The target is Sm protein F from fungi.

Target sequence: MSFAPLNPRPMLQDLVSRTVLVRLKWGEVEYKGTLVSVDSYMNLQLSGTEEYIADKPTGSLGQVLIRCNNVLWVRGADEGKDADAAMTG

Starting nanobody, numbered sequentially along the chain: QVQLVESGGGLVQAGGSLRLSCAASGRTSSIYDRAWFRQAPGKEREFVAAVDWSGGTDYADSVKGRFTISRDNAKNTVFLQMNSLKPEDTAVYYCAALADERDSRGRPIYFYWGQGTQVTVSS

Every structure and effect on binding described here was computed, not measured.

## Variant 1: P108V

P108, in the binder's CDR3, lay against target W73. Replacing it with valine gave a predicted gain, and the variant became the running best. V108 reached both W73 and R75 on the target. Binder D103 formed a salt bridge with R75, while binder R105 lost its interactions with target E30, W73 and the R75 backbone. Valine favors an extended backbone and may suit this target strand better than proline.

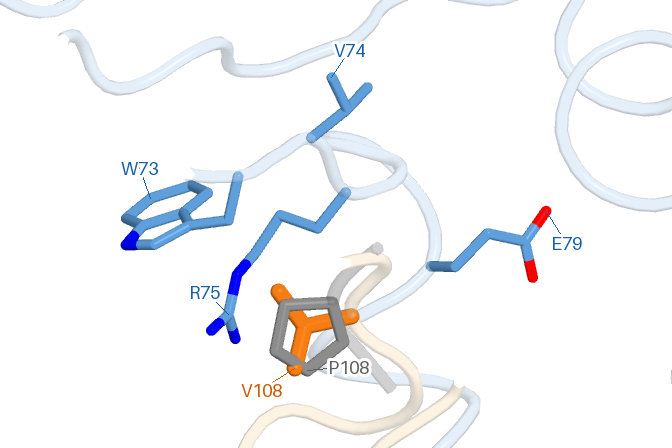
P108V near target W73 and R75, with the old side chain gray, the new one orange and target residues blue. Here and below, any dashes link polar atoms that lie close in one sampled model; the text follows the consensus of the predictions, so the two can differ.

## Variant 2: I109V

I109 in CDR3 contacted target M11 and L12 and shared a backbone hydrogen bond with V74. The valine variant ranked higher and was carried forward. All three interactions survived, but the binder shifted: its W53 met target P10, and its D100 hydrogen-bonded to the M11 backbone. Removing one carbon may have let it settle more comfortably.

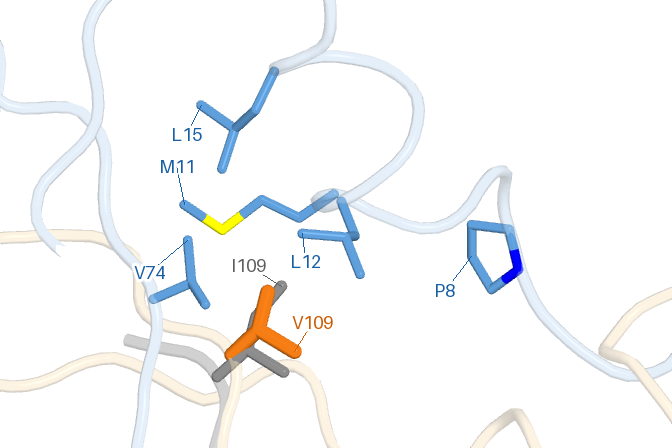
I109V near target M11, L12 and V74.

## Variant 3: W53S

The binder's CDR2 residue W53 rested on target P10. The predicted effect of serine was negative. S53 made no lasting contact, and the hydrogen bond from binder D100 disappeared. Serine was probably too small to replace the indole ring against proline.

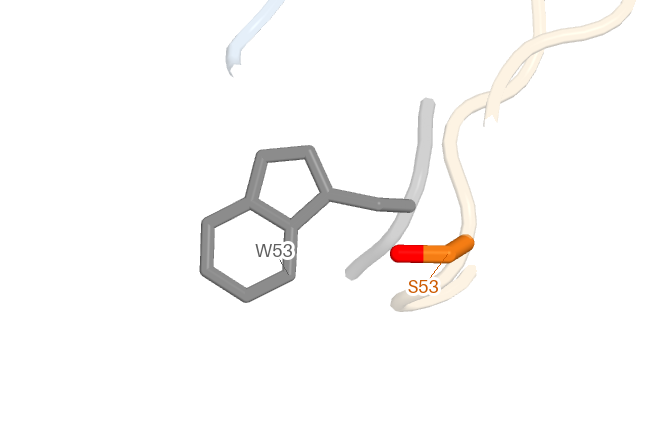
W53S, with the old binder overlaid on the new pose and no target residue near enough to draw.

## Variant 4: Y32H

In the running best, CDR1 residue Y32 also touched target P10. Histidine was predicted to be tolerated, but brought no gain and was not kept. H32 contacted target M11 instead, and binder L98 reached target L12, perhaps offsetting the loss of the D100 hydrogen bond and of binder R107's contact with M11.

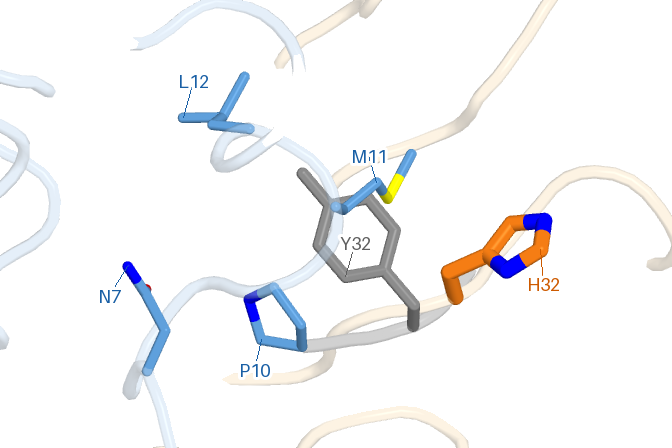
Y32H near target P10 and M11.

## Variant 5: A35V+D103Y+V108M+F111W

Binder A35 had no regular target contact, D103 paired with target R75, and V108 lay against W73 and R75. Binder F111 contacted target C68, V71 and V74, with a backbone hydrogen bond to L72. The combination scored far below the running best and could not be placed reliably. Crowding and removal of the salt bridge are plausible causes, but no single mutation could be blamed.

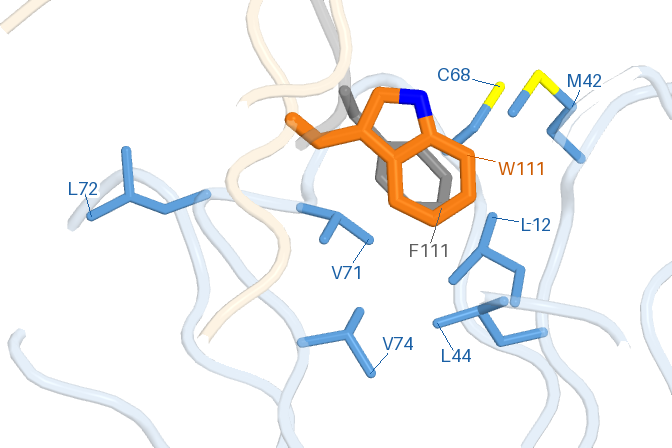
F111W near target C68, V71, L72 and V74.

## Variant 6: G106R

G106 in the binder's CDR3 only grazed target R75. Arginine produced a large predicted loss, leaving no dependable model of the complex. The loop may need glycine's small size or backbone freedom here.

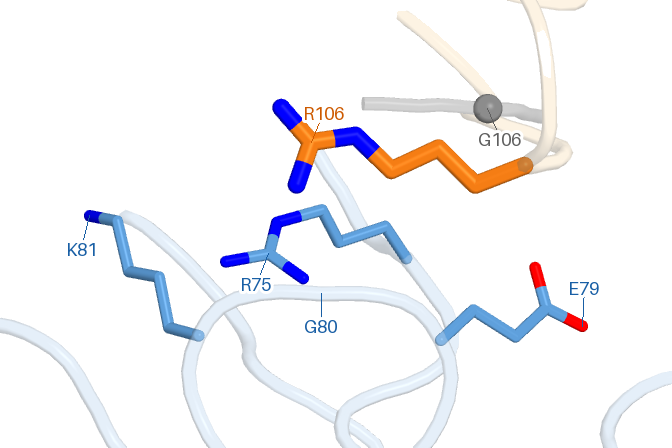
G106R near target R75, E79 and K81.

## Variant 7: F111I

Binder F111 sat among target C68, V71 and V74 and bonded to the L72 backbone. With isoleucine, the design ranked far lower. I111 kept the hydrogen bond and V71 contact but exchanged C68 and V74 for target M42. The binder moved, and its Y32 and W53 left target P10. This hydrophobic site probably needs the reach and flat shape of a phenyl ring.

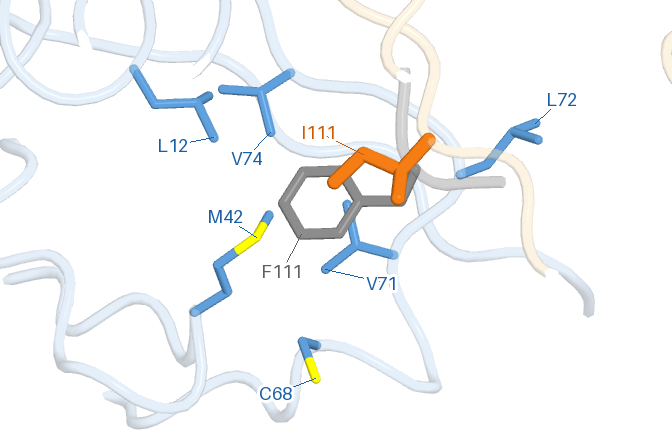
F111I near target M42, C68, V71 and V74.

## Variant 8: Y110S

Y110 in CDR3 covered target L72 and W73. Serine was predicted to be highly damaging. It scarcely reached either residue, and the binder shifted, losing the D100 hydrogen bond. New contacts, including a salt bridge from binder R107 to target D14, did not compensate. Serine likely offered too little nonpolar surface to W73.

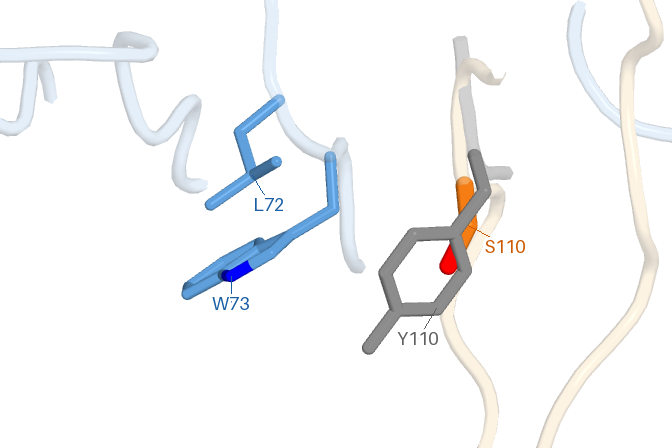
Y110S near target L72 and W73.

## Variant 9: D33N+L98P+D100Y+F111L

Binder D33 made no persistent contact, L98 touched target M42, D100 contacted M11 and its backbone, and F111 occupied the hydrophobic site around target V71. Together the mutations gave a large predicted loss, and the binding arrangement became uncertain. Proline may have distorted CDR3, or leucine underfilled the site, but these effects could not be separated.

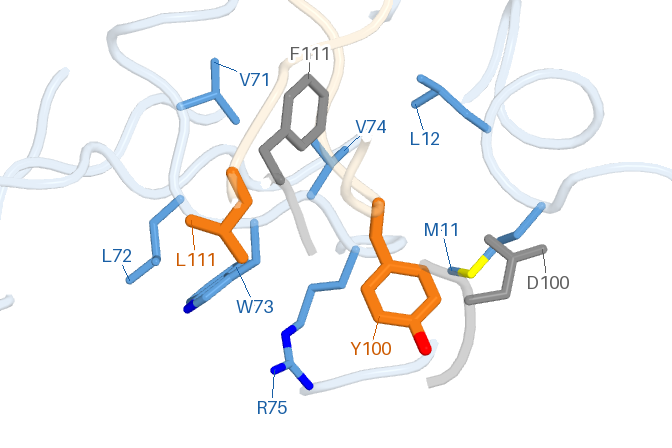
F111L and D100Y overlaid on the earlier design's pose, near target M11, V71 and V74.

## Variant 10: S29D+Y32I+L98T+Y110H

Binder S29 had no stable contact, while Y32 touched target P10, L98 touched M42, and Y110 covered L72 and W73. The predicted effect was strongly negative. In the shifted complex, H110 retained both partners, but D29 and I32 had none and T98 only brushed M42. Binder W53 and D100 also lost their contacts. The cumulative loss of packing may explain the result.

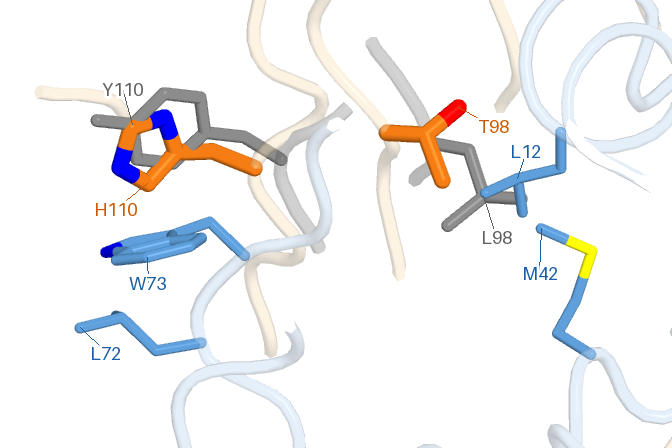
Y110H and L98T near target M42, L72 and W73.

## Variant 11: Y32V

Binder Y32, which lay against target P10, was changed to valine. This variant scored below the running best. V32 met target M11, and the repositioned binder gained a salt bridge from D33 to target R9 but lost W53's contact with P10 and the D100 hydrogen bond. A short, branched side chain may fit here less well than tyrosine or histidine.

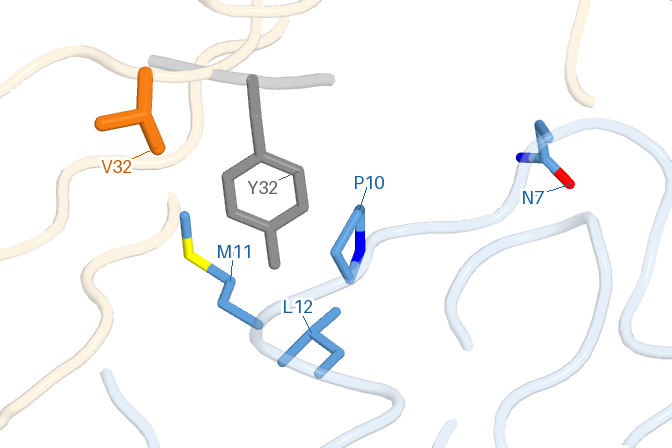
Y32V near target P10 and M11.

## Variant 12: Y110Q

Glutamine replaced the binder tyrosine that spanned target L72 and W73. A large predicted loss followed. Q110 still touched W73 and hydrogen-bonded to the L72 backbone, but the binder shifted and lost the W53 contact and D100 hydrogen bond. A polar amide may be a poor cover for this hydrophobic surface, though the contacts do not fully explain so large a loss.

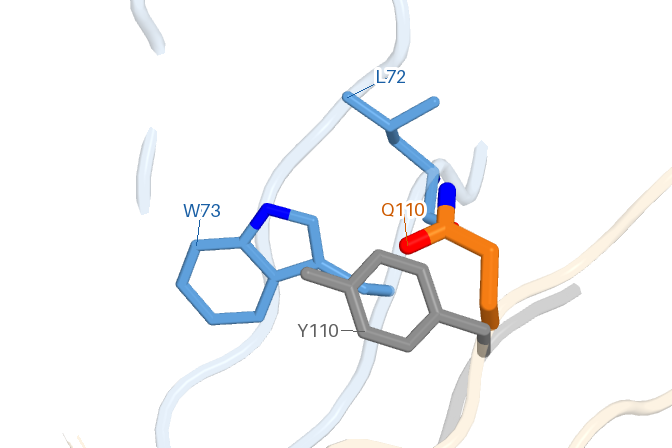
Y110Q near target L72 and W73.

## Variant 13: Y32K

Lysine was substituted for binder Y32, the neighbor of target P10. The variant ranked about level with the running best and was not retained. Like histidine, K32 contacted target M11, and the D100 hydrogen bond was lost. The binder shifted, its D58 bonding to target N7 and its L98 reaching L12. Side-chain reach may matter more here than aromaticity.

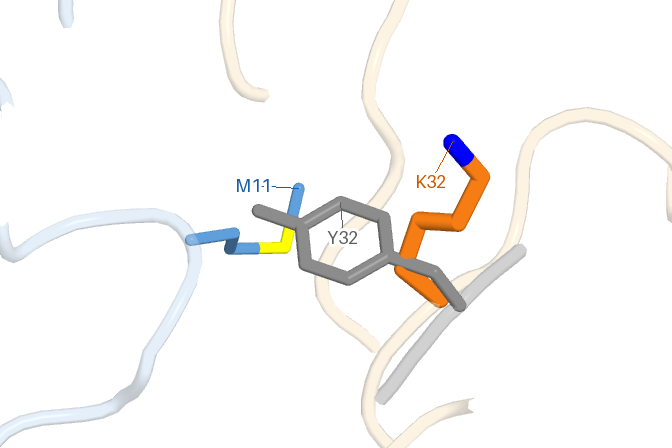
Y32K near target M11, with the old binder overlaid on the new pose.

## Variant 14: G106E

Binder G106, in marginal contact with target R75, became glutamate. The design scored far below the running best, with no trustworthy placement on the target. Because both charges fared badly at this position, size or loop geometry was a likelier cause than electrostatics.

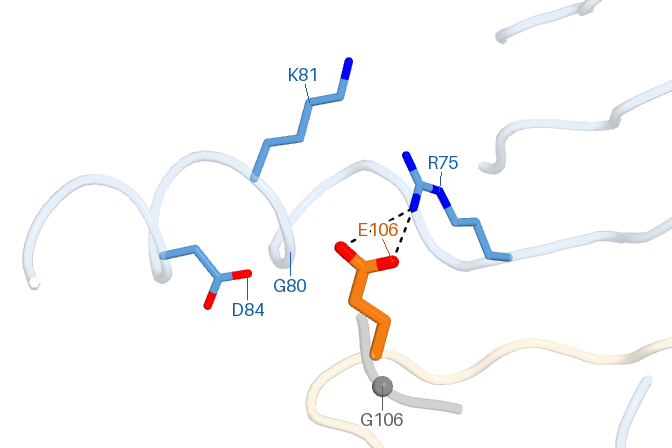
G106E near target R75, K81 and D84.

## Variant 15: S54A

S54 in the binder's CDR2 had no consistent target contact. The predicted effect of alanine was neutral, and the running best stood. A54 made no contact either, suggesting that the hydroxyl contributed little.

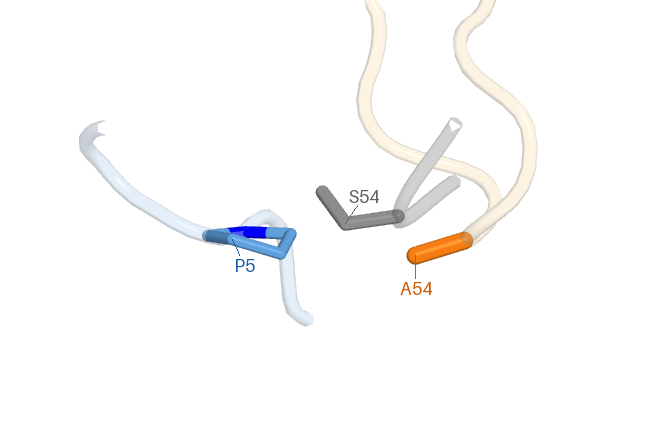
S54A near target P5, with the old binder overlaid on the new pose.

## Variant 16: V108W

Binder V108 rested against target W73 and R75. Tryptophan was predicted to be severely damaging, and no reliable complex emerged. Its indole was probably too bulky for a position that accommodated proline and valine.

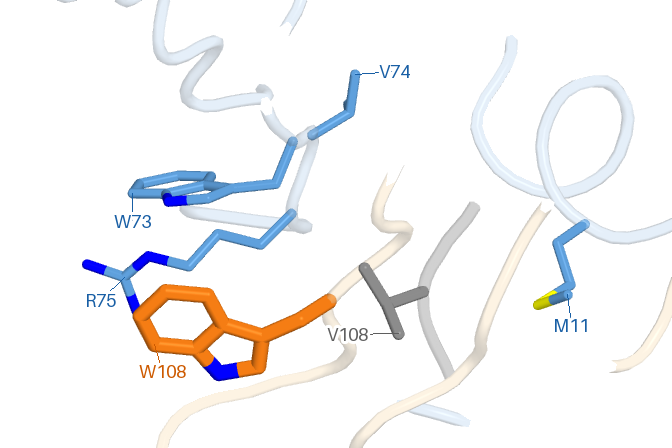
V108W near target W73 and R75.

## Variant 17: D33K+R34Y+A96F+Y110K

Binder D33, R34 and A96 had no sustained target contacts, whereas Y110 covered target L72 and W73. The combination gave a large predicted gain and became the running best. F96 packed against target M42 and C68, K110 kept the W73 contact, K33 grazed M42, and Y34 made no contact. In the binder's framework, F47 reached M42 and R45 hydrogen-bonded to target N69, while CDR2 residue W53 left P10.

Fuller burial of M42 and C68 is a plausible explanation, although no mutation was tested alone. Tyrosine was evidently dispensable at 110 in this setting. Lysine's methylene chain may cover W73 adequately, or the other mutations may have outweighed a cost.

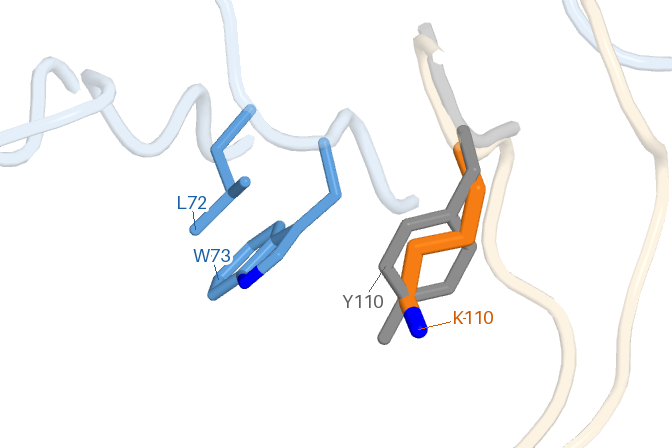
Y110K near target L72 and W73.

## Variant 18: L98F+D100Q+V108R+F111L

Binder L98 touched target M42, D100 engaged M11, V108 lay against W73 and R75, and F111 contacted C68, V71 and V74. The variant ranked far lower than the running best. F98 added target L12 and Q100 added P10, but L111 lost V74, binder F96 lost C68, and R108 brought a positive charge close to target R75. Poorer hydrophobic filling and repulsion may both have contributed.

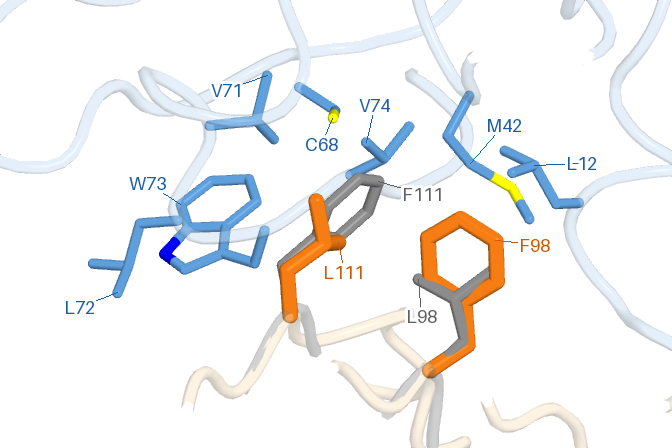
F111L and L98F near target L12, M42, C68 and V74.

## Final design and target preferences

Variant 17 was the best design overall. It carried D33K+R34Y+A96F+P108V+I109V+Y110K, scored far above the starting nanobody and had a confidently predicted interface.

Final sequence: QVQLVESGGGLVQAGGSLRLSCAASGRTSSIYKYAWFRQAPGKEREFVAAVDWSGGTDYADSVKGRFTISRDNAKNTVFLQMNSLKPEDTAVYYCFALADERDSRGRVVKFYWGQGTQVTVSS

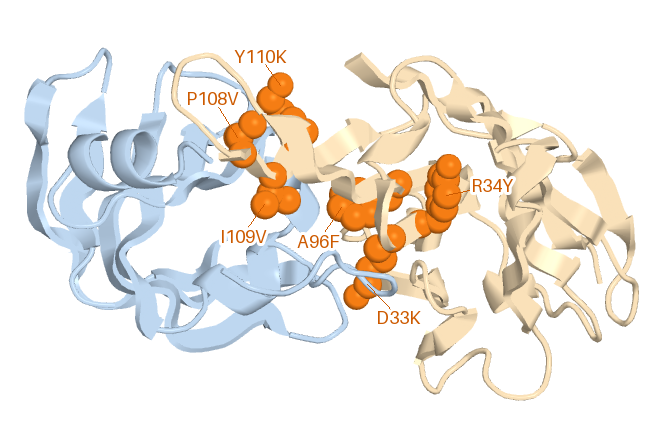
The final complex, with the target pale blue, the binder pale orange and side chains that differ from the start as orange spheres.

The predictions favor a CDR3 that pairs with the target strand, through backbone hydrogen bonds from binder 109 to V74 and from 111 to L72. Around this pairing they favor phenylalanine at 111 against target C68, V71 and V74, valine at 108 against W73 and R75, valine at 109 against M11 and L12, and glycine at 106. Position 110 appears to need nonpolar surface against W73, supplied by tyrosine or, in the final combination, lysine.

In the best model, binder F37, F47, F96 and L98 surrounded target M42, and binder E44 and D103 formed salt bridges with target R67 and R75, although these roles were not tested singly. Near target P8 to M11, the predictions favor tryptophan at binder 53 and accept tyrosine, histidine or lysine at 32.

They argue against tryptophan at 108, arginine or glutamate at 106, isoleucine at 111, serine or glutamine at 110 and, less strongly, serine at 53 or valine at 32.